User: The target is a KOW domain-containing protein from Monoglobus.

Target sequence: MTDLIESKLTVGDIVKSTAGRGSGRIYLVVKSLENGYVYISDGKTRKINNAKLKKNKHLVKLGNINDLDFLDAPGGTADAEIRKILKEV

Starting nanobody, numbered sequentially: QVQLVESGGGLVQAGGSLRLSCAASGFTISTYSGWWYRQAPGKEREWVAAISSGEGTTWYADSVKGRFTISRDNAKNTVYLQMNSLKPEDTAVYYCNVRLRRGGEIVNQYWGQGTQVTVSA

Co-folded model of the target and the binder:
Amino acid sequence: MTDLIESKLTVGDIVKSTAGRGSGRIYLVVKSLENGYVYISDGKTRKINNAKLKKNKHLVKLGNINDLDFLDAPGGTADAEIRKILKEV
Amino acid sequence: QVQLVESGGGLVQAGGSLRLSCAASGFTISTYSGWWYRQAPGKEREWVAAISSGEGTTWYADSVKGRFTISRDNAKNTVYLQMNSLKPEDTAVYYCNVRLRRGGEIVNQYWGQGTQVTVSA
Repeated sequence: MTDLIESKLTVGDIVKSTAGRGSGRIYLVVKSLENGYVYISDGKTRKINNAKLKKNKHLVKLGNINDLDFLDAPGGTADAEIRKILKEV
Repeated sequence: QVQLVESGGGLVQAGGSLRLSCAASGFTISTYSGWWYRQAPGKEREWVAAISSGEGTTWYADSVKGRFTISRDNAKNTVYLQMNSLKPEDTAVYYCNVRLRRGGEIVNQYWGQGTQVTVSA
């Protein structure tokens, strides 16, 4: 049960990295895995087609977005939308 | 019987307009996102436009921005593509696709059969 509070990240969550090379940077969760990992993207350094694999425990949730349909658009369109979303954090 | 049917295609001169319709039957489209793709002969299918299931946010391929408008009318169970300022390079079979997303995943989708759009010089 201890992992449920800290590791409960879902696609659409806006997160801040607390560890590693990207520490302090803000990302969008673009894929959630059941093993306590997610893929994160900022639409620039880590584009959606090269999203970063990250442990949930190294991320802090800052918010979330509900409209996820843009994630299915081709990468350039999806990346632009990610950048737009994260600019307003 | 689940069906997604495109209509409104045809032959038009460059600079003209067409409105494509994508009508759903056998299911309610309101919770689905709407998508248009096109495929010209000898080319791979390419994405054209999308409209979200929720707030109706729209996205467009660069090649059609400012000329095409995707919309939906949930009461009529239909997604539309208004195509203005048509060019010969817009000639293709246009396909409608709708997708149901839950929990970050696509859990259902349907494709239409396509409608031909031909733009003459």

Advisor: All structures and binding effects here are inferred by computation rather than measured.

User: In the first round, is G104N expected to increase the binder's affinity?

Advisor: Yes, an increase is expected. G104, in the binder's CDR3, only grazes target V11 and L68. N104 lies against target strand residues K31 and S32 and hydrogen-bonds to the S32 backbone, while binder R101 gains contact with target L71. The amide probably anchors the loop as glycine cannot. G104N is carried forward.

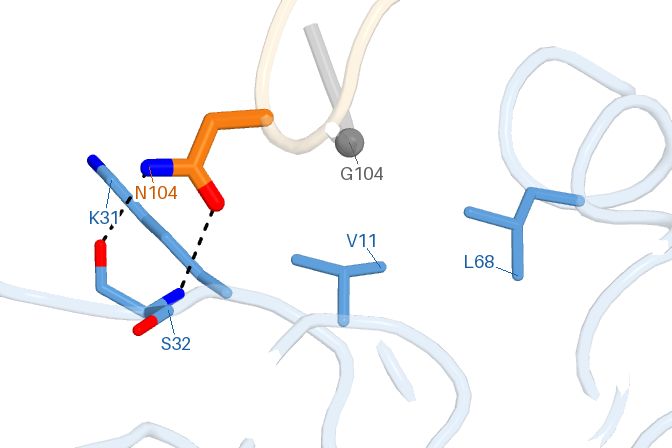
G104N near target V11, K31, S32 and L68, with the old side chain gray, the new one orange and target residues blue. Only one of the repeated predictions is pictured each time, with dashes for its possible hydrogen bonds; only those that persist from model to model count as bonds in the text.

User: Tell me whether G103L leaves binding better or worse than the best design so far.

Advisor: Neither; predicted binding is about equal. CDR3's G103 brushes target V11, and leucine only skims V11 and L68, apparently burying too little to matter. G103 stays.

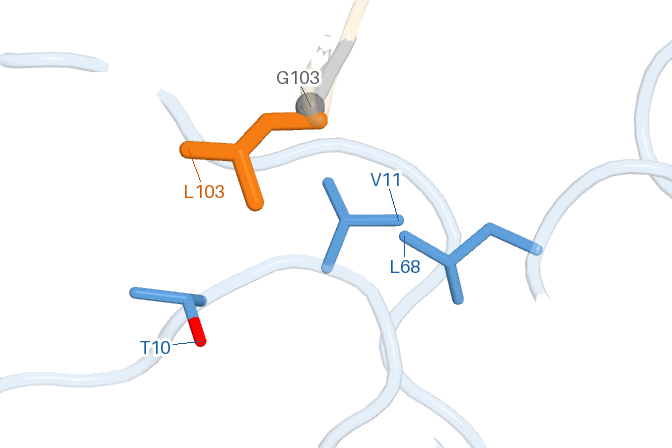
G103L beside target T10, V11 and L68.

User: Does T57S enhance binding?

Advisor: No, modelled binding is essentially unaltered. T57, in CDR2, hardly reaches target D67. Serine hydrogen-bonds to it, but binder S52 loses its packing against target D69, so the effects may cancel. T57 stays.

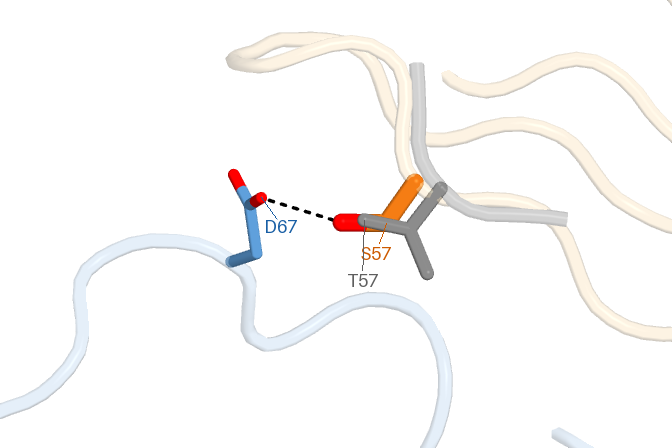
T57S beside target D67.

User: Should R101Y be considered a gain-of-binding variant?

Advisor: No, it is predicted to lose heavily. CDR3's R101 rests on L68 and L71 of a target helix and forms a salt bridge with D72. With tyrosine, the binder has no reliable placement. A rigid, neutral ring probably cannot mimic that flexible, charged side chain. R101 stays.

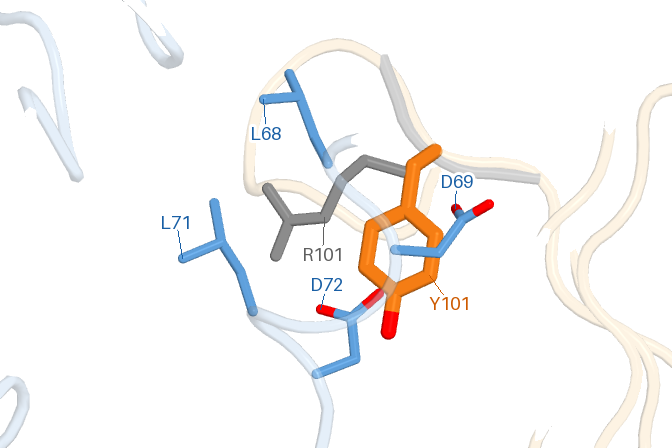
R101Y laid onto the earlier pose, with target L68, D69, L71 and D72.

User: Is W59S expected to increase affinity?

Advisor: No; a large decrease is expected. CDR2's W59 covers target D69, F70, T77 and E81 and hydrogen-bonds to E81. Serine keeps no consistent contact, presumably being too small to span that surface. W59 stays.

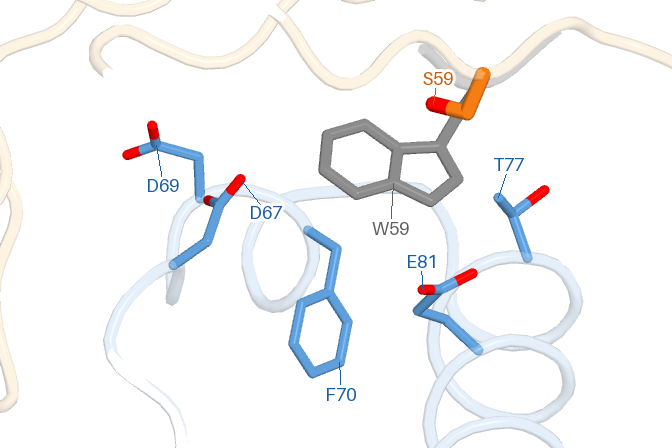
W59S with target D67, D69, F70, T77 and E81.

User: Does R101N leave binding better or worse?

Advisor: Neither; computed binding is about equal, but the binder sits differently. Instead of arginine's contacts with target L68, L71 and D72, asparagine hydrogen-bonds to the target's L86 backbone and leans on K87. The tie therefore does not show that asparagine can replace arginine at the original site. R101 stays.

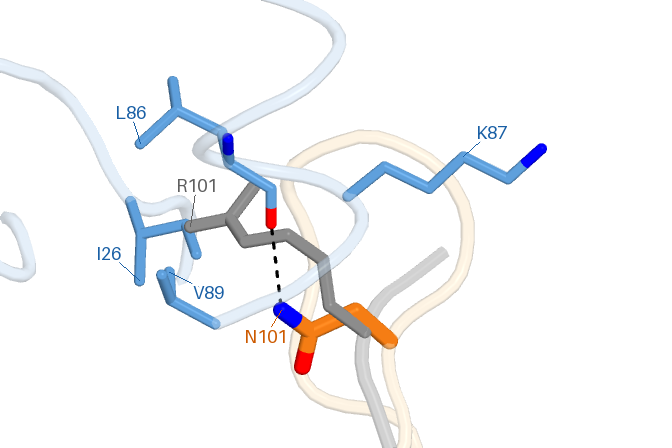
R101N with the old binder laid onto the new pose, near target I26, L86, K87 and V89.

User: Do E55L, R99K and I106V together enhance binding?

Advisor: Yes, they enhance predicted binding. In CDR2, E55 scarcely meets target D67, whereas L55 packs against it. In CDR3, K99 settles against target D72, which R99 only grazed, and V106 keeps isoleucine's contact with D72. Removing a negative charge beside D67 may ease repulsion, but no substitution can be credited alone. All three are carried forward.

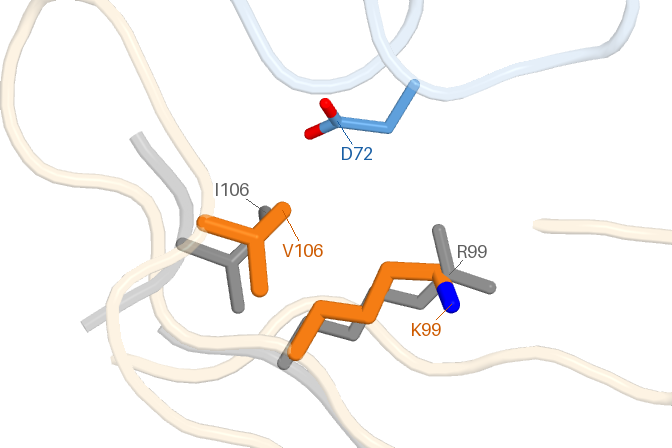
I106V and R99K around target D72.

User: Should G54Y with R101S and N104S be considered a gain-of-binding variant?

Advisor: No, it loses a great deal of predicted binding, and its placement becomes uncertain. A bulky ring replaces CDR2's G54, which brushed target D67 and D69. The serines replace R101, with its salt bridge to target D72, and N104, with its hold on target K31 and S32. Any of these changes could contribute, and none is kept.

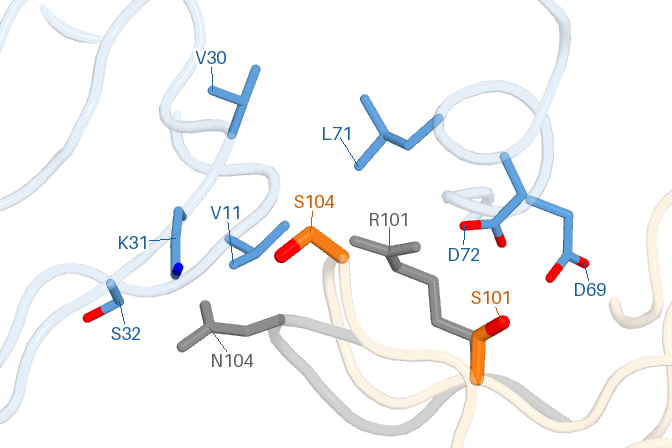
N104S and R101S laid onto the earlier pose, with target K31, S32, L71 and D72 among the residues drawn.

User: Is T57S expected to increase affinity in the current best design?

Advisor: No; little change is expected. T57 now hydrogen-bonds to target D67 itself, and serine does likewise, while binder S52 again loses its packing on target D69. Either hydroxyl seems to serve. T57 stays.

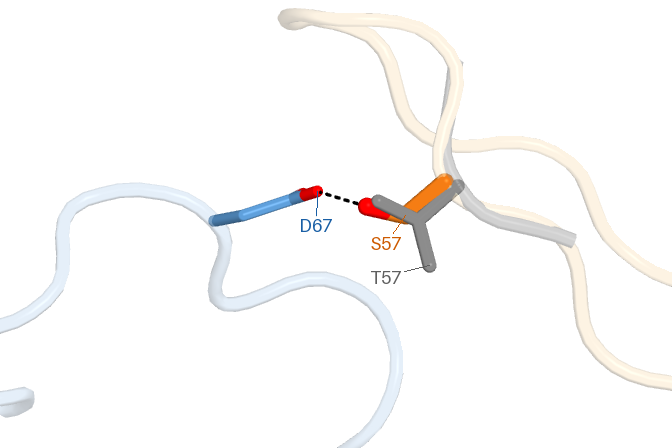
T57S and target D67.

User: Tell me whether G54L leaves binding better or worse.

Advisor: Better, by prediction. Glycine only skims target D67 and D69, while leucine packs against N66 in the same target loop as D67. That added surface plausibly outweighs binder W59's lost contact with target D69. G54L joins the best design so far.

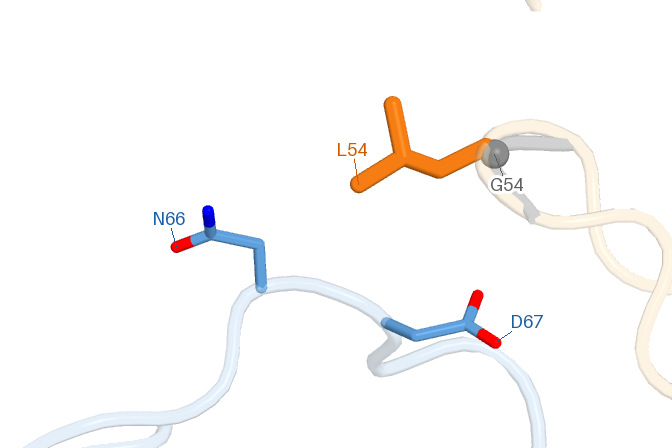
G54L beside target N66 and D67.

User: Does S33H enhance binding?

Advisor: No, it sharply reduces modelled binding. CDR1's S33 nestles against target D69, and with histidine no dependable pose emerges. The ring may be too large for a spot where binder S52 and S53 also meet D69. S33 stays.

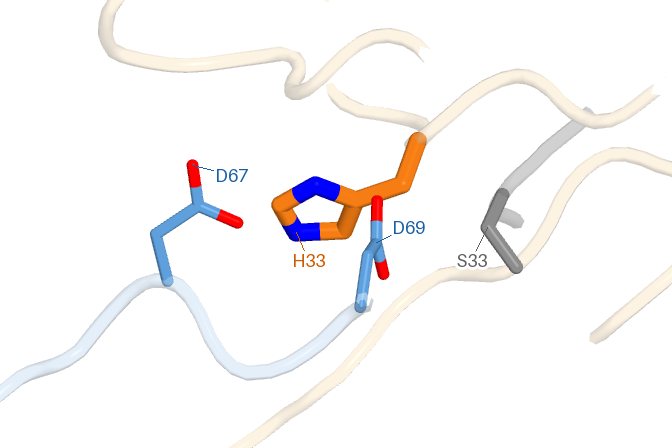
S33H near target D67 and D69.

User: Should S53K be considered a gain-of-binding variant?

Advisor: No, it is predicted to be neutral. CDR2's S53 hydrogen-bonds to target D69 through both backbone and side chain. Lysine keeps the backbone bond and trades the other for a salt bridge, while binder R101 loses contact with target L68. The charge pair seems to bring no net benefit. S53 stays.

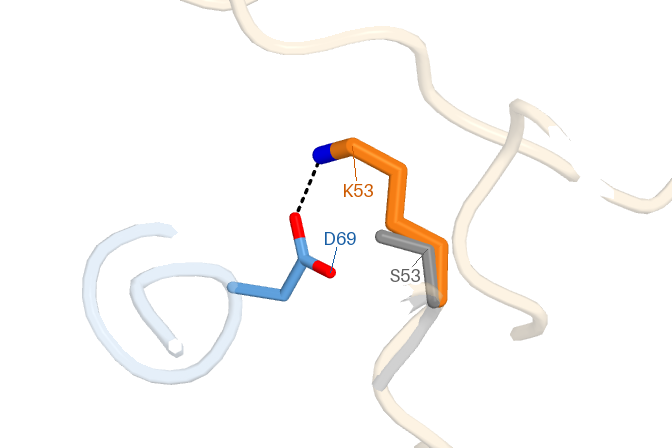
S53K beside target D69.

User: Are S52L, L55I and N104S together expected to increase affinity?

Advisor: No; a steep decrease is expected, with no trustworthy pose. CDR2's S52 hydrogen-bonds to target D67 and packs on D69, L55 rests on D67, and N104 holds target K31 and S32. Leucine at 52 removes a hydroxyl and adds bulk between two aspartates, a plausible but unisolated cause. None is kept.

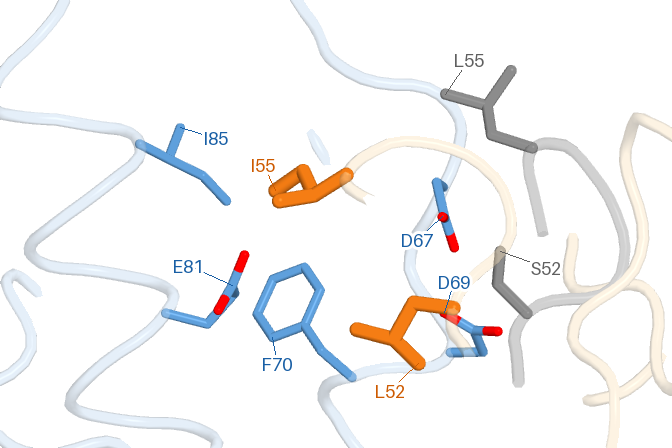
S52L and L55I with target D67, D69, F70, E81 and I85.

User: Does N104L leave binding better or worse?

Advisor: Far worse, as modelled. Asparagine packs on target K31 and S32 and bonds to the S32 backbone; with leucine, the binder finds no convincing position. Leucine is similar in size but nonpolar, which suggests that the amide matters. N104 stays.

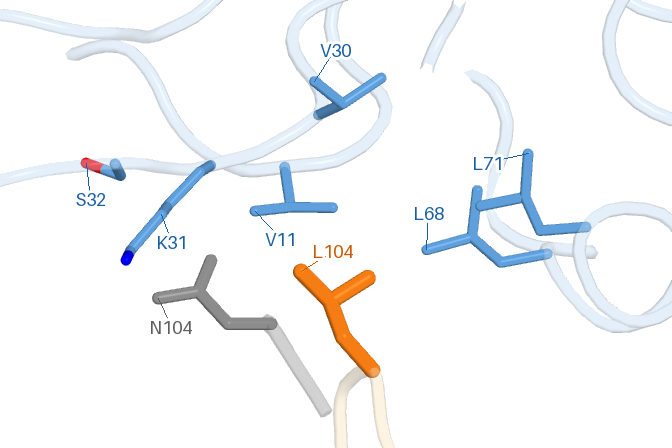
N104L with target V11, V30, K31, S32, L68 and L71.

User: Do S52V, L54V and L55I together enhance binding?

Advisor: No, they greatly reduce predicted binding and leave the pose unresolved. The original CDR2 residues meet target N66, D67 and D69. Their replacements all branch close to the backbone, which may distort the loop, and S52's hydroxyl is gone. Both variants that change S52 also carry L55I, so those effects cannot be separated. None is kept.

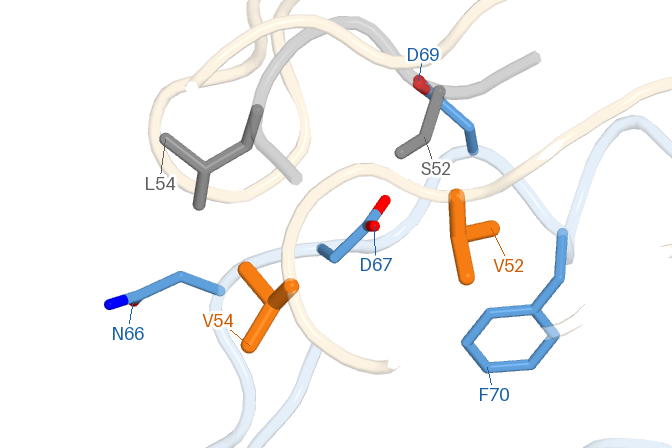
S52V and L54V with target N66, D67, D69 and F70.

User: Should N104T be considered a gain-of-binding variant?

Advisor: No, a large loss is predicted. Threonine keeps the contact with target K31 and the bond to the S32 backbone, losing only the packing on S32, while binder K99 gains contact with target D72. These contacts do not explain so large a drop. N104 stays.

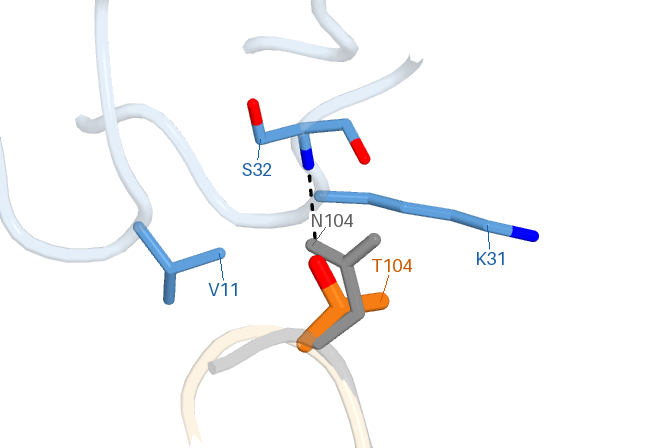
N104T with target V11, K31 and S32.

User: Which design is best overall?

Advisor: The one carrying G54L, E55L, R99K, G104N and I106V. It is predicted to bind far better than the start, with a confidently modelled interface.

Final sequence: QVQLVESGGGLVQAGGSLRLSCAASGFTISTYSGWWYRQAPGKEREWVAAISSLLGTTWYADSVKGRFTISRDNAKNTVYLQMNSLKPEDTAVYYCNVKLRRGNEVVNQYWGQGTQVTVSA

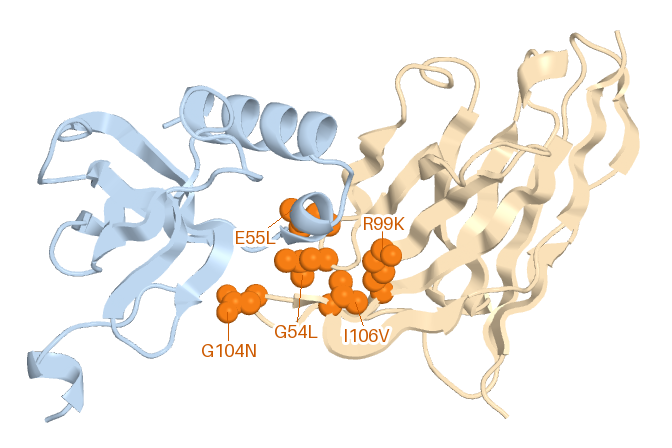
The final complex, with the target pale blue, the binder pale orange and side chains that differ from the start as orange spheres.

User: What does this target want from a binder?

Advisor: The predictions favor small polar side chains around the target's acidic D67 and D69: binder S33, S52, S53 and T57, with lysine tolerated at 53 and serine at 57. Beside them, they favor leucine at 54 against target N66. L55, on target D67, is supported only jointly with K99 and V106.

A large aromatic at binder position 59 covers target F70, T77 and E81. Binder W35 and W47 pack along target D72, A73, P74 and T77, though neither is varied. In this pose, the predictions favor arginine at binder 101, spanning target L68 and L71 and pairing with D72, and asparagine at 104 against the K31 and S32 strand.

They disfavor shrinking binder W59 to serine, histidine at 33, tyrosine at 101, and leucine or threonine at 104. Nonpolar residues at 52 and isoleucine at 55 are also suspect, though seen only in combination.